# Fitting a nanobody to the strands of a YwpF-like protein

The target, a YwpF-like protein from Bacillales, presents a surface of β-strands on which hydrophobic side chains lie among acidic and basic ones. A binder must cover the oily parts without stripping charged groups of water and leaving them unpaired. All structures and binding effects described here are computed, and none has been measured.

Target sequence: MKTFKLLQLEVQGQDLPLEDGVIINQENSRQSWLLEAFLTEDMNAFLTPLLEEQTVVHARAVISFPDNEPAPFELVVRAIKPIGERVSVLFSGKLVARRQQYAEQLLASLLAEDLSEEQLLTQFKTGMRNRPRL

Starting nanobody: QVQLQESGGGLVQAGGSLRLSCAVSGIIFSIYLMYWYRQAPGKQRELVAIIFPSGNTYYADSAKGRFTISRDNTKNTVYLQMDNLKPEDTAVYYCNAARYGTSYWGQGTQVTVSS

Predicted structure:
């Protein structure tokens, strides 16, 4: 289990007013991550529906250093805890950072085949959906 | 020097309760994440619970509803209240303190739950 500083968090396009944060790679067989966002103010109108419905959201997190590219996550809100005027929000989910790399590898694999343009597009769309081992 | 010392383990009958403690020295306790892990014989060490500096908590599915993690920053101590104990909870329980790139472990305390 490894812990990192969470510097910035965007959830479904909404920047969260982060005072502090921590991200935990649990390093388990499910490759799960935990994120805590300690917010300067509550965001209950935005966050409470996500918690109650267990909505999977797309998030982008800046980790460890400000200059790092935001890492993409698929997250679910697990807990919202008020702490005075502030709020601690716990998320769990998975890192999705390999989508672009997989797409490049898939395309390279298909380009090595003698495919028509139509076959290439069709097989690329199917491959991105199904993610076959390359 | 950083020290984590677990205590409160022992033998208990199924359905019983135990409260584990972990006394911590040598760090600024209030800014560390505190964890409880356990390891049964022949199994991998598994997460039981986390308490964040904020006081927010996270529980593994096996612990939800039965175990409660808490911390006392004035005593530099983290606790695990374990209720409705089952034989499957038999393990060595470890506390862990972590903060960005650093991690400290206790030596563990044995919990044995008899049927």
């Amino acid at each position: 289990m490894k812990t990192f500083k969470l510097l910035q968090l965007e959830v479904q396009g909404q920047d969260l007013p982060l005072e502090d944060g921590v991200i935990i790679n649990q390093e388990n067989s499910r490759q799960s991550w935990l994120l805590e966002a300690f917010l300067t103010e509550d965001m209950n109108a935005f966050l409470t529906p996500l918690l109650e419905e267990q909505t999977v959201v797309h998030a982008r997190a800046v980790i460890s250093f400000p200059d790092n590219e935001p890492a993409p996550f698929e997250l679910v809100v697990r807990a919202i805890k008020p702490i005075g005027e502030r709020v601690s929000v716990l998320f769990s989910g998975k890192l999705v950072a390999r989508r672009q790399q997989y797409a490049e590898q898939l395309l390279a694999s298909l380009l090595a085949e003698d495919l028509s343009e139509e076959q290439l597009l069709t097989q690329f769309k199917t491959g991105m959906r199904n993610r076959p081992r390359l | 020097q950083v020290q984590l010392q677990e205590s409160g383990g022992g033998l208990v009958q199924a359905g019983g309760s135990l409260r584990l403690s972990c006394a911590v020295s040598g760090i600024i306790f209030s800014i560390y994440l505190m964890y409880w892990y356990r390891q049964a014989p022949g199994k991998q060490r598994e997460l039981v619970a986390i308490i964040f500096p904020s006081g927010n908590t996270y529980y593994a599915d096996s612990a939800k509803g039965r175990f409660t993690i808490s911390r006392d920053n004035t005593k530099n101590t983290v606790y695990l209240q374990m209720d409705n104990l089952k034989p499957e909870d038999t393990a060595v329980y470890y506390c862990n303190a972590a903060r960005y790139g650093t991690s400290y472990w206790g030596q563990g305390t044995q919990v044995t739950v008899s049927s």

Numbering is sequential along each chain, not by an antibody scheme. Edits always lie in the binder, and each mutant derives from the running best, initially the starting nanobody.

## I31K, T57I, Y100S and S103D

Y100, in CDR3, rests against target F4, K5 and V22, with backbone-mediated hydrogen bonds to T3 and G21. Binder T57 grazes target L90, while binder I31 and S103 make no lasting contact. This mutant's predicted binding is far weaker than that of the running best. No reliable pose emerges. Losing the tyrosine is a plausible cause, though the edits are not separated.

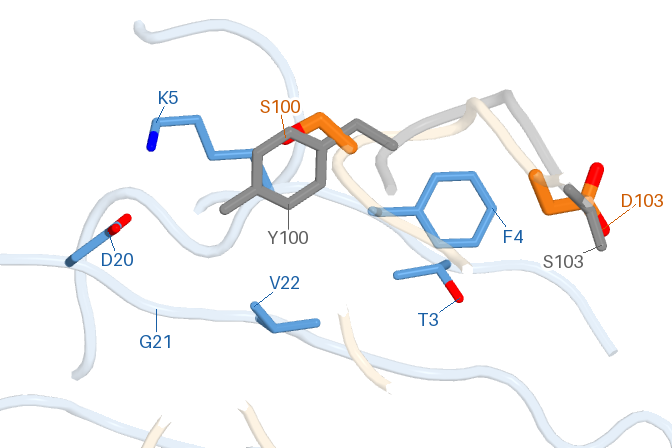
Y100S and S103D near target T3, F4, K5 and V22, with old side chains gray, new ones orange and target residues blue. These views use one predicted model apiece and draw its polar contacts as dashes; some don't hold up in repeat predictions, and the text doesn't count them.

## Y100G

This edit alone removes the ring lying on target F4, K5 and V22. On the matter of Y100G, predicted binding suffers greatly. The complex cannot be placed with confidence. Glycine probably costs both packing and loop rigidity.

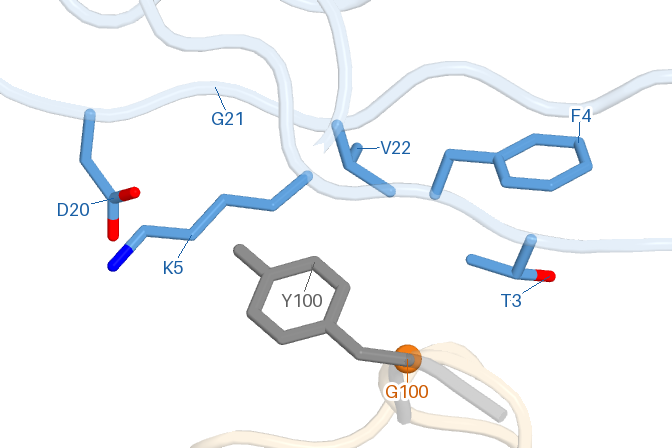
Y100G beside target T3, F4, K5, G21 and V22.

## Y35K, F52V, G55T and Y100W

Besides Y100, the edits replace Y35, which touches target M1; F52, which covers target V22, I24, E36 and L90; and G55, whose backbone bonds to target K81. The computed outcome is a greatly destabilized complex. Its geometry is uncertain, but shrinking F52 may leave a hydrophobic patch poorly covered.

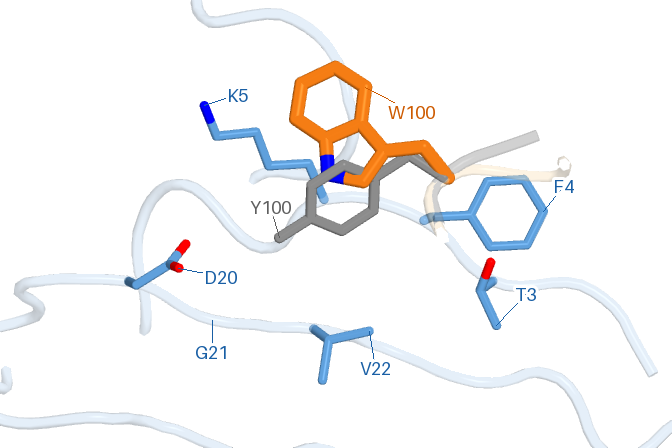
Y100W, overlaid on the earlier pose, near target F4, K5 and V22.

## I31A, P53R, N56I and Y100I

I31 and P53 lack steady contacts. N56, in CDR2, touches target K81 and hydrogen-bonds to S88, while Y100 lies on target F4, K5 and V22. This mutant is predicted to bind more strongly than the running best, and all its edits carry forward.

R53 forms a salt bridge with target D20, and I56 spreads across target E36, A79, K81, S88, V89 and L90. I100 meets target T3, F4 and K5, whereas binder A31 stays unengaged and S54 leaves target F38. The charge pair and broader packing may outweigh the lost hydrogen bonds.

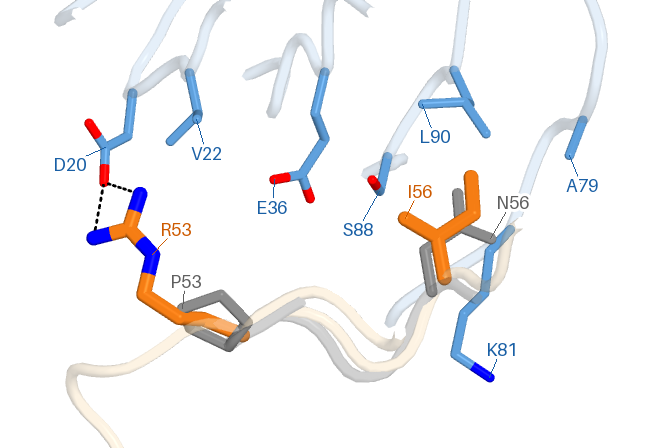
N56I and P53R with target D20, E36, K81, S88 and L90.

## R53S, I56N and I100G

R53 pairs with target D20, I56 covers the area around target L90, and I100 lies along target T3 to K5. With these edits, modelled binding suffers severely. No dependable pose remains, plausibly because a salt bridge and hydrophobic packing disappear together.

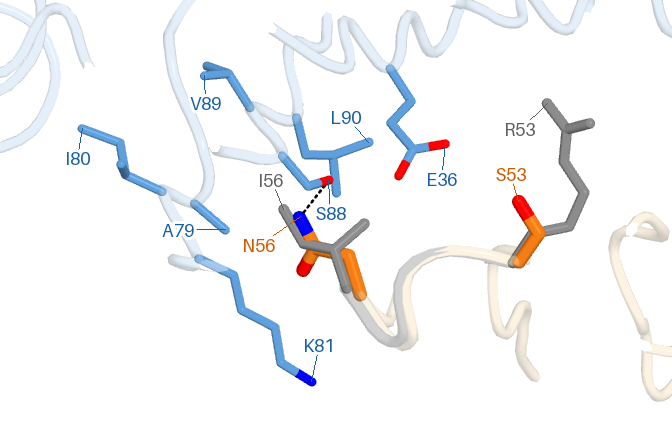
I56N and R53S with target E36, K81, S88 and L90.

## L33D, M34F and Y58I

L33, in CDR1, touches target V22 and I24, and Y58 lies against target L34 and L90. Binder M34 has no steady partner. Together the edits are predicted to stabilize the complex, and they are kept.

The pose shifts. I58 meets target M1 and L34, I50 reaches target I24, and R53 gains target F38 and a salt bridge to E36. Binder Y35 loses its packing on target M1, and S54 its hydrogen bonds to target E36 and S88. D33 sits near the like-charged target E36, ordinarily a penalty, so the gain may come from the overall rearrangement.

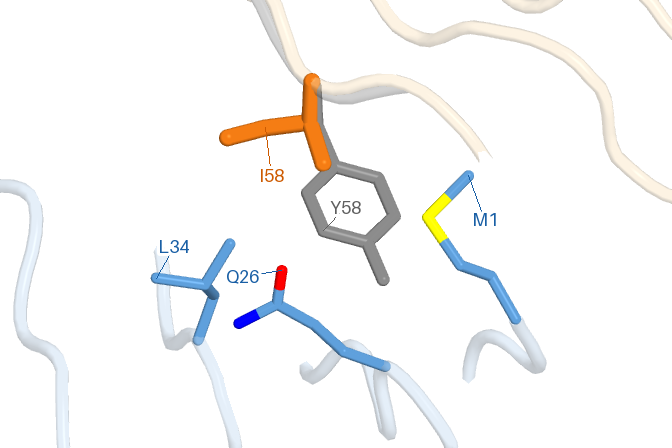
Y58I near target M1, Q26 and L34, with the old binder overlaid on the new pose.

## I50E

I50, in CDR2, nestles against target M1 and I24. The I50E mutant's computed binding is much weaker than that of the running best. No trustworthy pose is found. Burying a carboxylate between nonpolar side chains would sacrifice its hydration without compensation, which probably explains the loss.

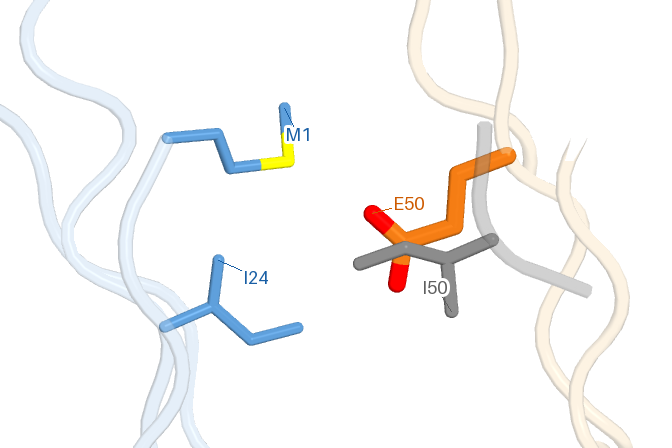
I50E beside target M1 and I24.

## S54R, I56V and R99K

S54 touches target K81, I56 touches target L90, and R99 lies on target E19 and D20, forming a salt bridge with E19. On these edits, the prediction is that binding suffers heavily. The pose is unresolved. R54 might repel target K81, while valine and lysine might reach their partners less well.

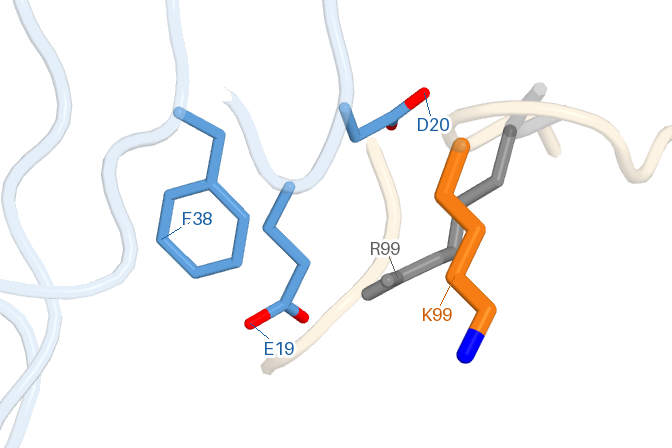
R99K, overlaid on the earlier pose, with target E19, D20 and F38.

## D33Y

D33 holds its negative charge near target E36. The predicted outcome of D33Y is a strongly destabilized complex. Y33 hydrogen-bonds to target T3 and contacts T3 and I24, but I50 loses target I24 and R53 loses target I83. The bulky ring may displace better-fitting neighbours, so relieving an apparent repulsion need not help.

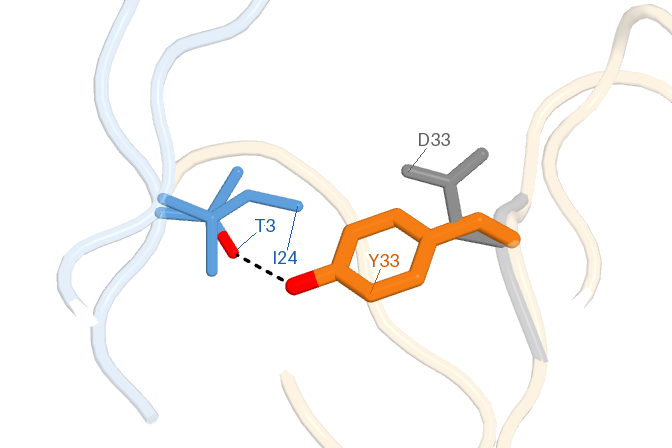
D33Y with target T3 and I24, the old binder overlaid on the new pose.

## Y35A, I58Y and R99W

Y35 brushes target T3 and V22, I58 contacts target M1 and L34, and R99 pairs with target E19. This mutant's expected binding is far weaker than that of the running best. In a shifted pose, A35 meets target M1, Y58 retains target L34, and W99 makes a backbone hydrogen bond to target T3. Losing the salt bridge, along with I50's contact with target I24, may be responsible.

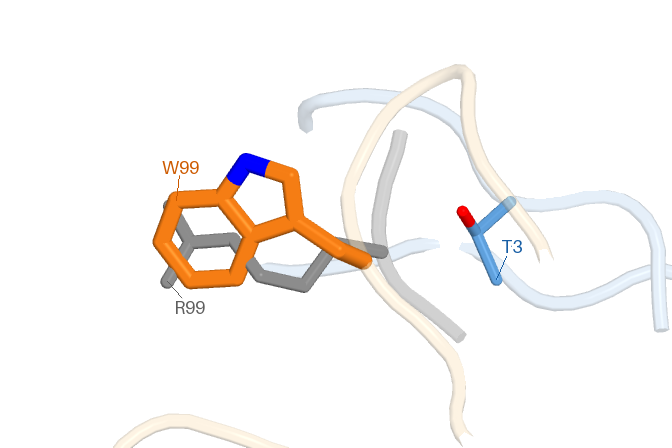
R99W near target T3, with the old binder overlaid on the new pose.

## S30M, D33K, F52H and I100M

S30 skims target I83, D33 neighbours target E36, and F52 covers target I24, E36 and L90. I100 now rests on target L7 and D20, with a backbone hydrogen bond to D20. Here predicted binding suffers greatly. No convincing pose results. Although K33 could complement target E36, the more polar H52 may suit the hydrophobic patch poorly.

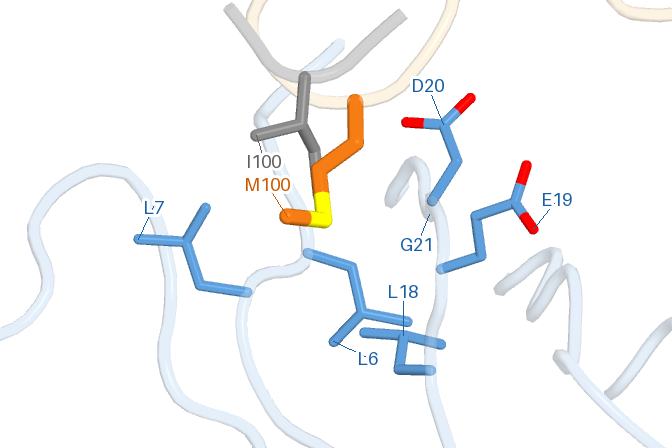
I100M, overlaid on the earlier pose, near target L7, E19 and D20.

## R53P, I58Y and I100F

R53 bridges target D20 and E36, I58 touches target M1 and L34, and I100 touches target L7 and D20. The modelled outcome is a severely destabilized complex, with no well-defined arrangement. Removing the arginine's salt bridges is a likely contributor, though the added rings could also crowd the interface.

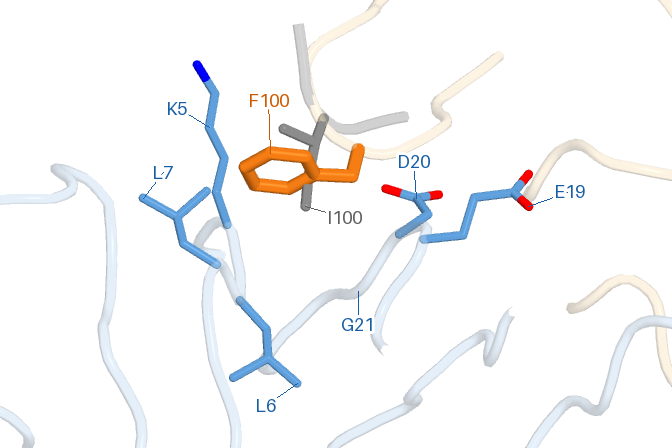
I100F, overlaid on the earlier pose, near target K5, L7 and D20.

## Y59W, R99W and I100V

Y59 grazes target M1, R99 pairs with target E19, and I100 contacts target L7 and D20. This mutant's predicted binding is weaker than that of the running best. W59 remains marginal, W99 moves to target I83, and V100 meets target E19, D20 and F38. The new packing apparently fails to replace the salt bridge and the contact with target L7.

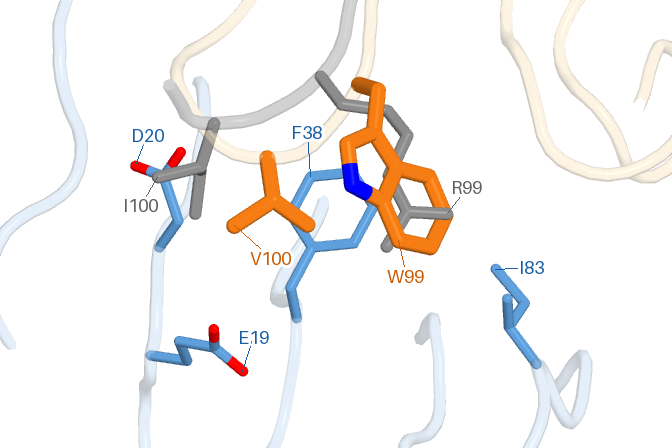
I100V and R99W with target E19, D20, F38 and I83, the old binder overlaid on the new pose.

## F52W, Y59F and I100F

F52 sits over target I24, E36 and L90, Y59 scarcely reaches target M1, and I100 lies against target L7 and D20. With this combination, computed binding suffers sharply. The binder finds no reliable placement, perhaps because the larger side chains at 52 and 100 overfill their sites.

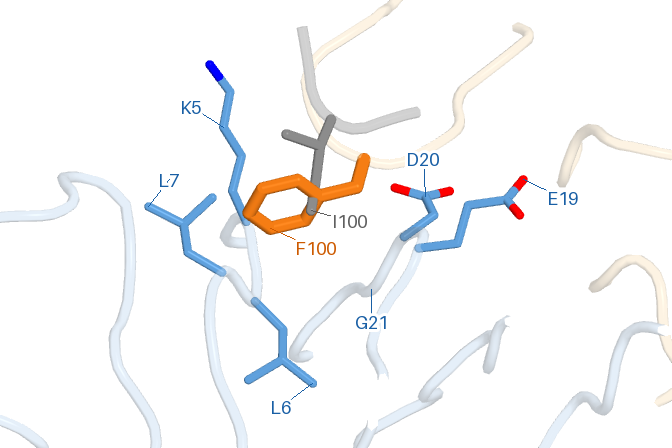
I100F, overlaid on the earlier pose, beside target L7, E19 and D20.

## G101S

G101, in CDR3, has no steady target contact. G101S is predicted to stabilize the complex and is kept. Serine also lacks a steady partner, but neighbouring I100 gains a backbone hydrogen bond to target K5. Replacing glycine may restrain the loop in a suitable shape.

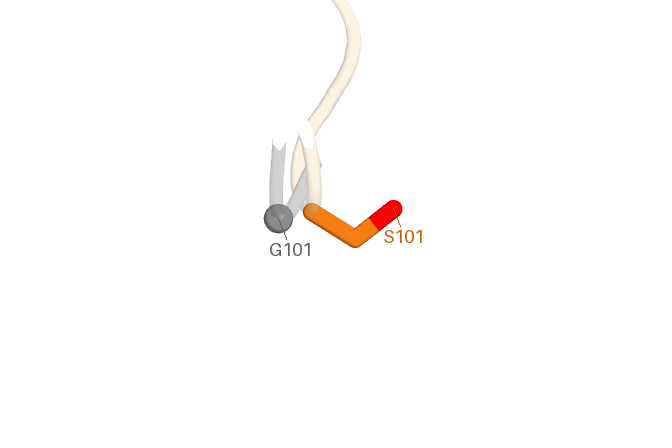
G101S, with no target residue near enough to be drawn.

## What the target asks of a binder

The overall best carries I31A, L33D, M34F, P53R, N56I, Y58I, Y100I and G101S. Its interface is confidently modelled, and its predicted binding is far better than the starting nanobody's.

Final sequence: QVQLQESGGGLVQAGGSLRLSCAVSGIIFSAYDFYWYRQAPGKQRELVAIIFRSGITIYADSAKGRFTISRDNTKNTVYLQMDNLKPEDTAVYYCNAARISTSYWGQGTQVTVSS

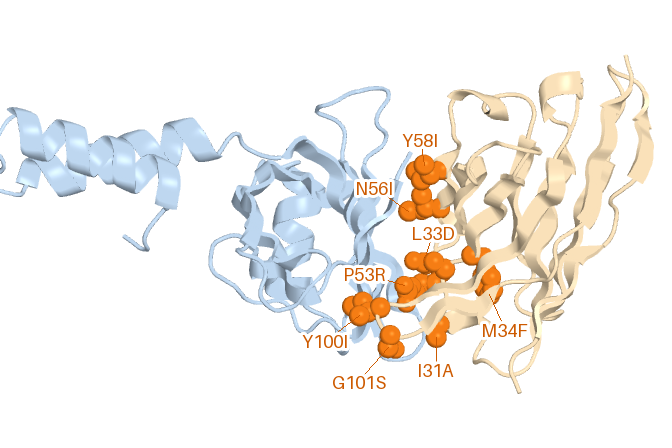
The final complex, with the target pale blue, the binder pale orange and side chains changed from the start as orange spheres.

The predictions favor hydrophobic binder residues L47, I50, F52, I56 and I58 over target M1, I24, L34 and L90. Beside them, they favor arginines facing acids: R53 toward target D20 and E36, and R99 toward target E19. In CDR3 they prefer isoleucine at 100, against target L7 with backbone bonds to K5 and D20, followed by serine at binder position 101.

Single edits argue against glutamate at 50, tyrosine at 33 and glycine at 100. Combined edits suggest, less certainly, that it is also best to avoid removing either arginine, replacing F52 or enlarging I100.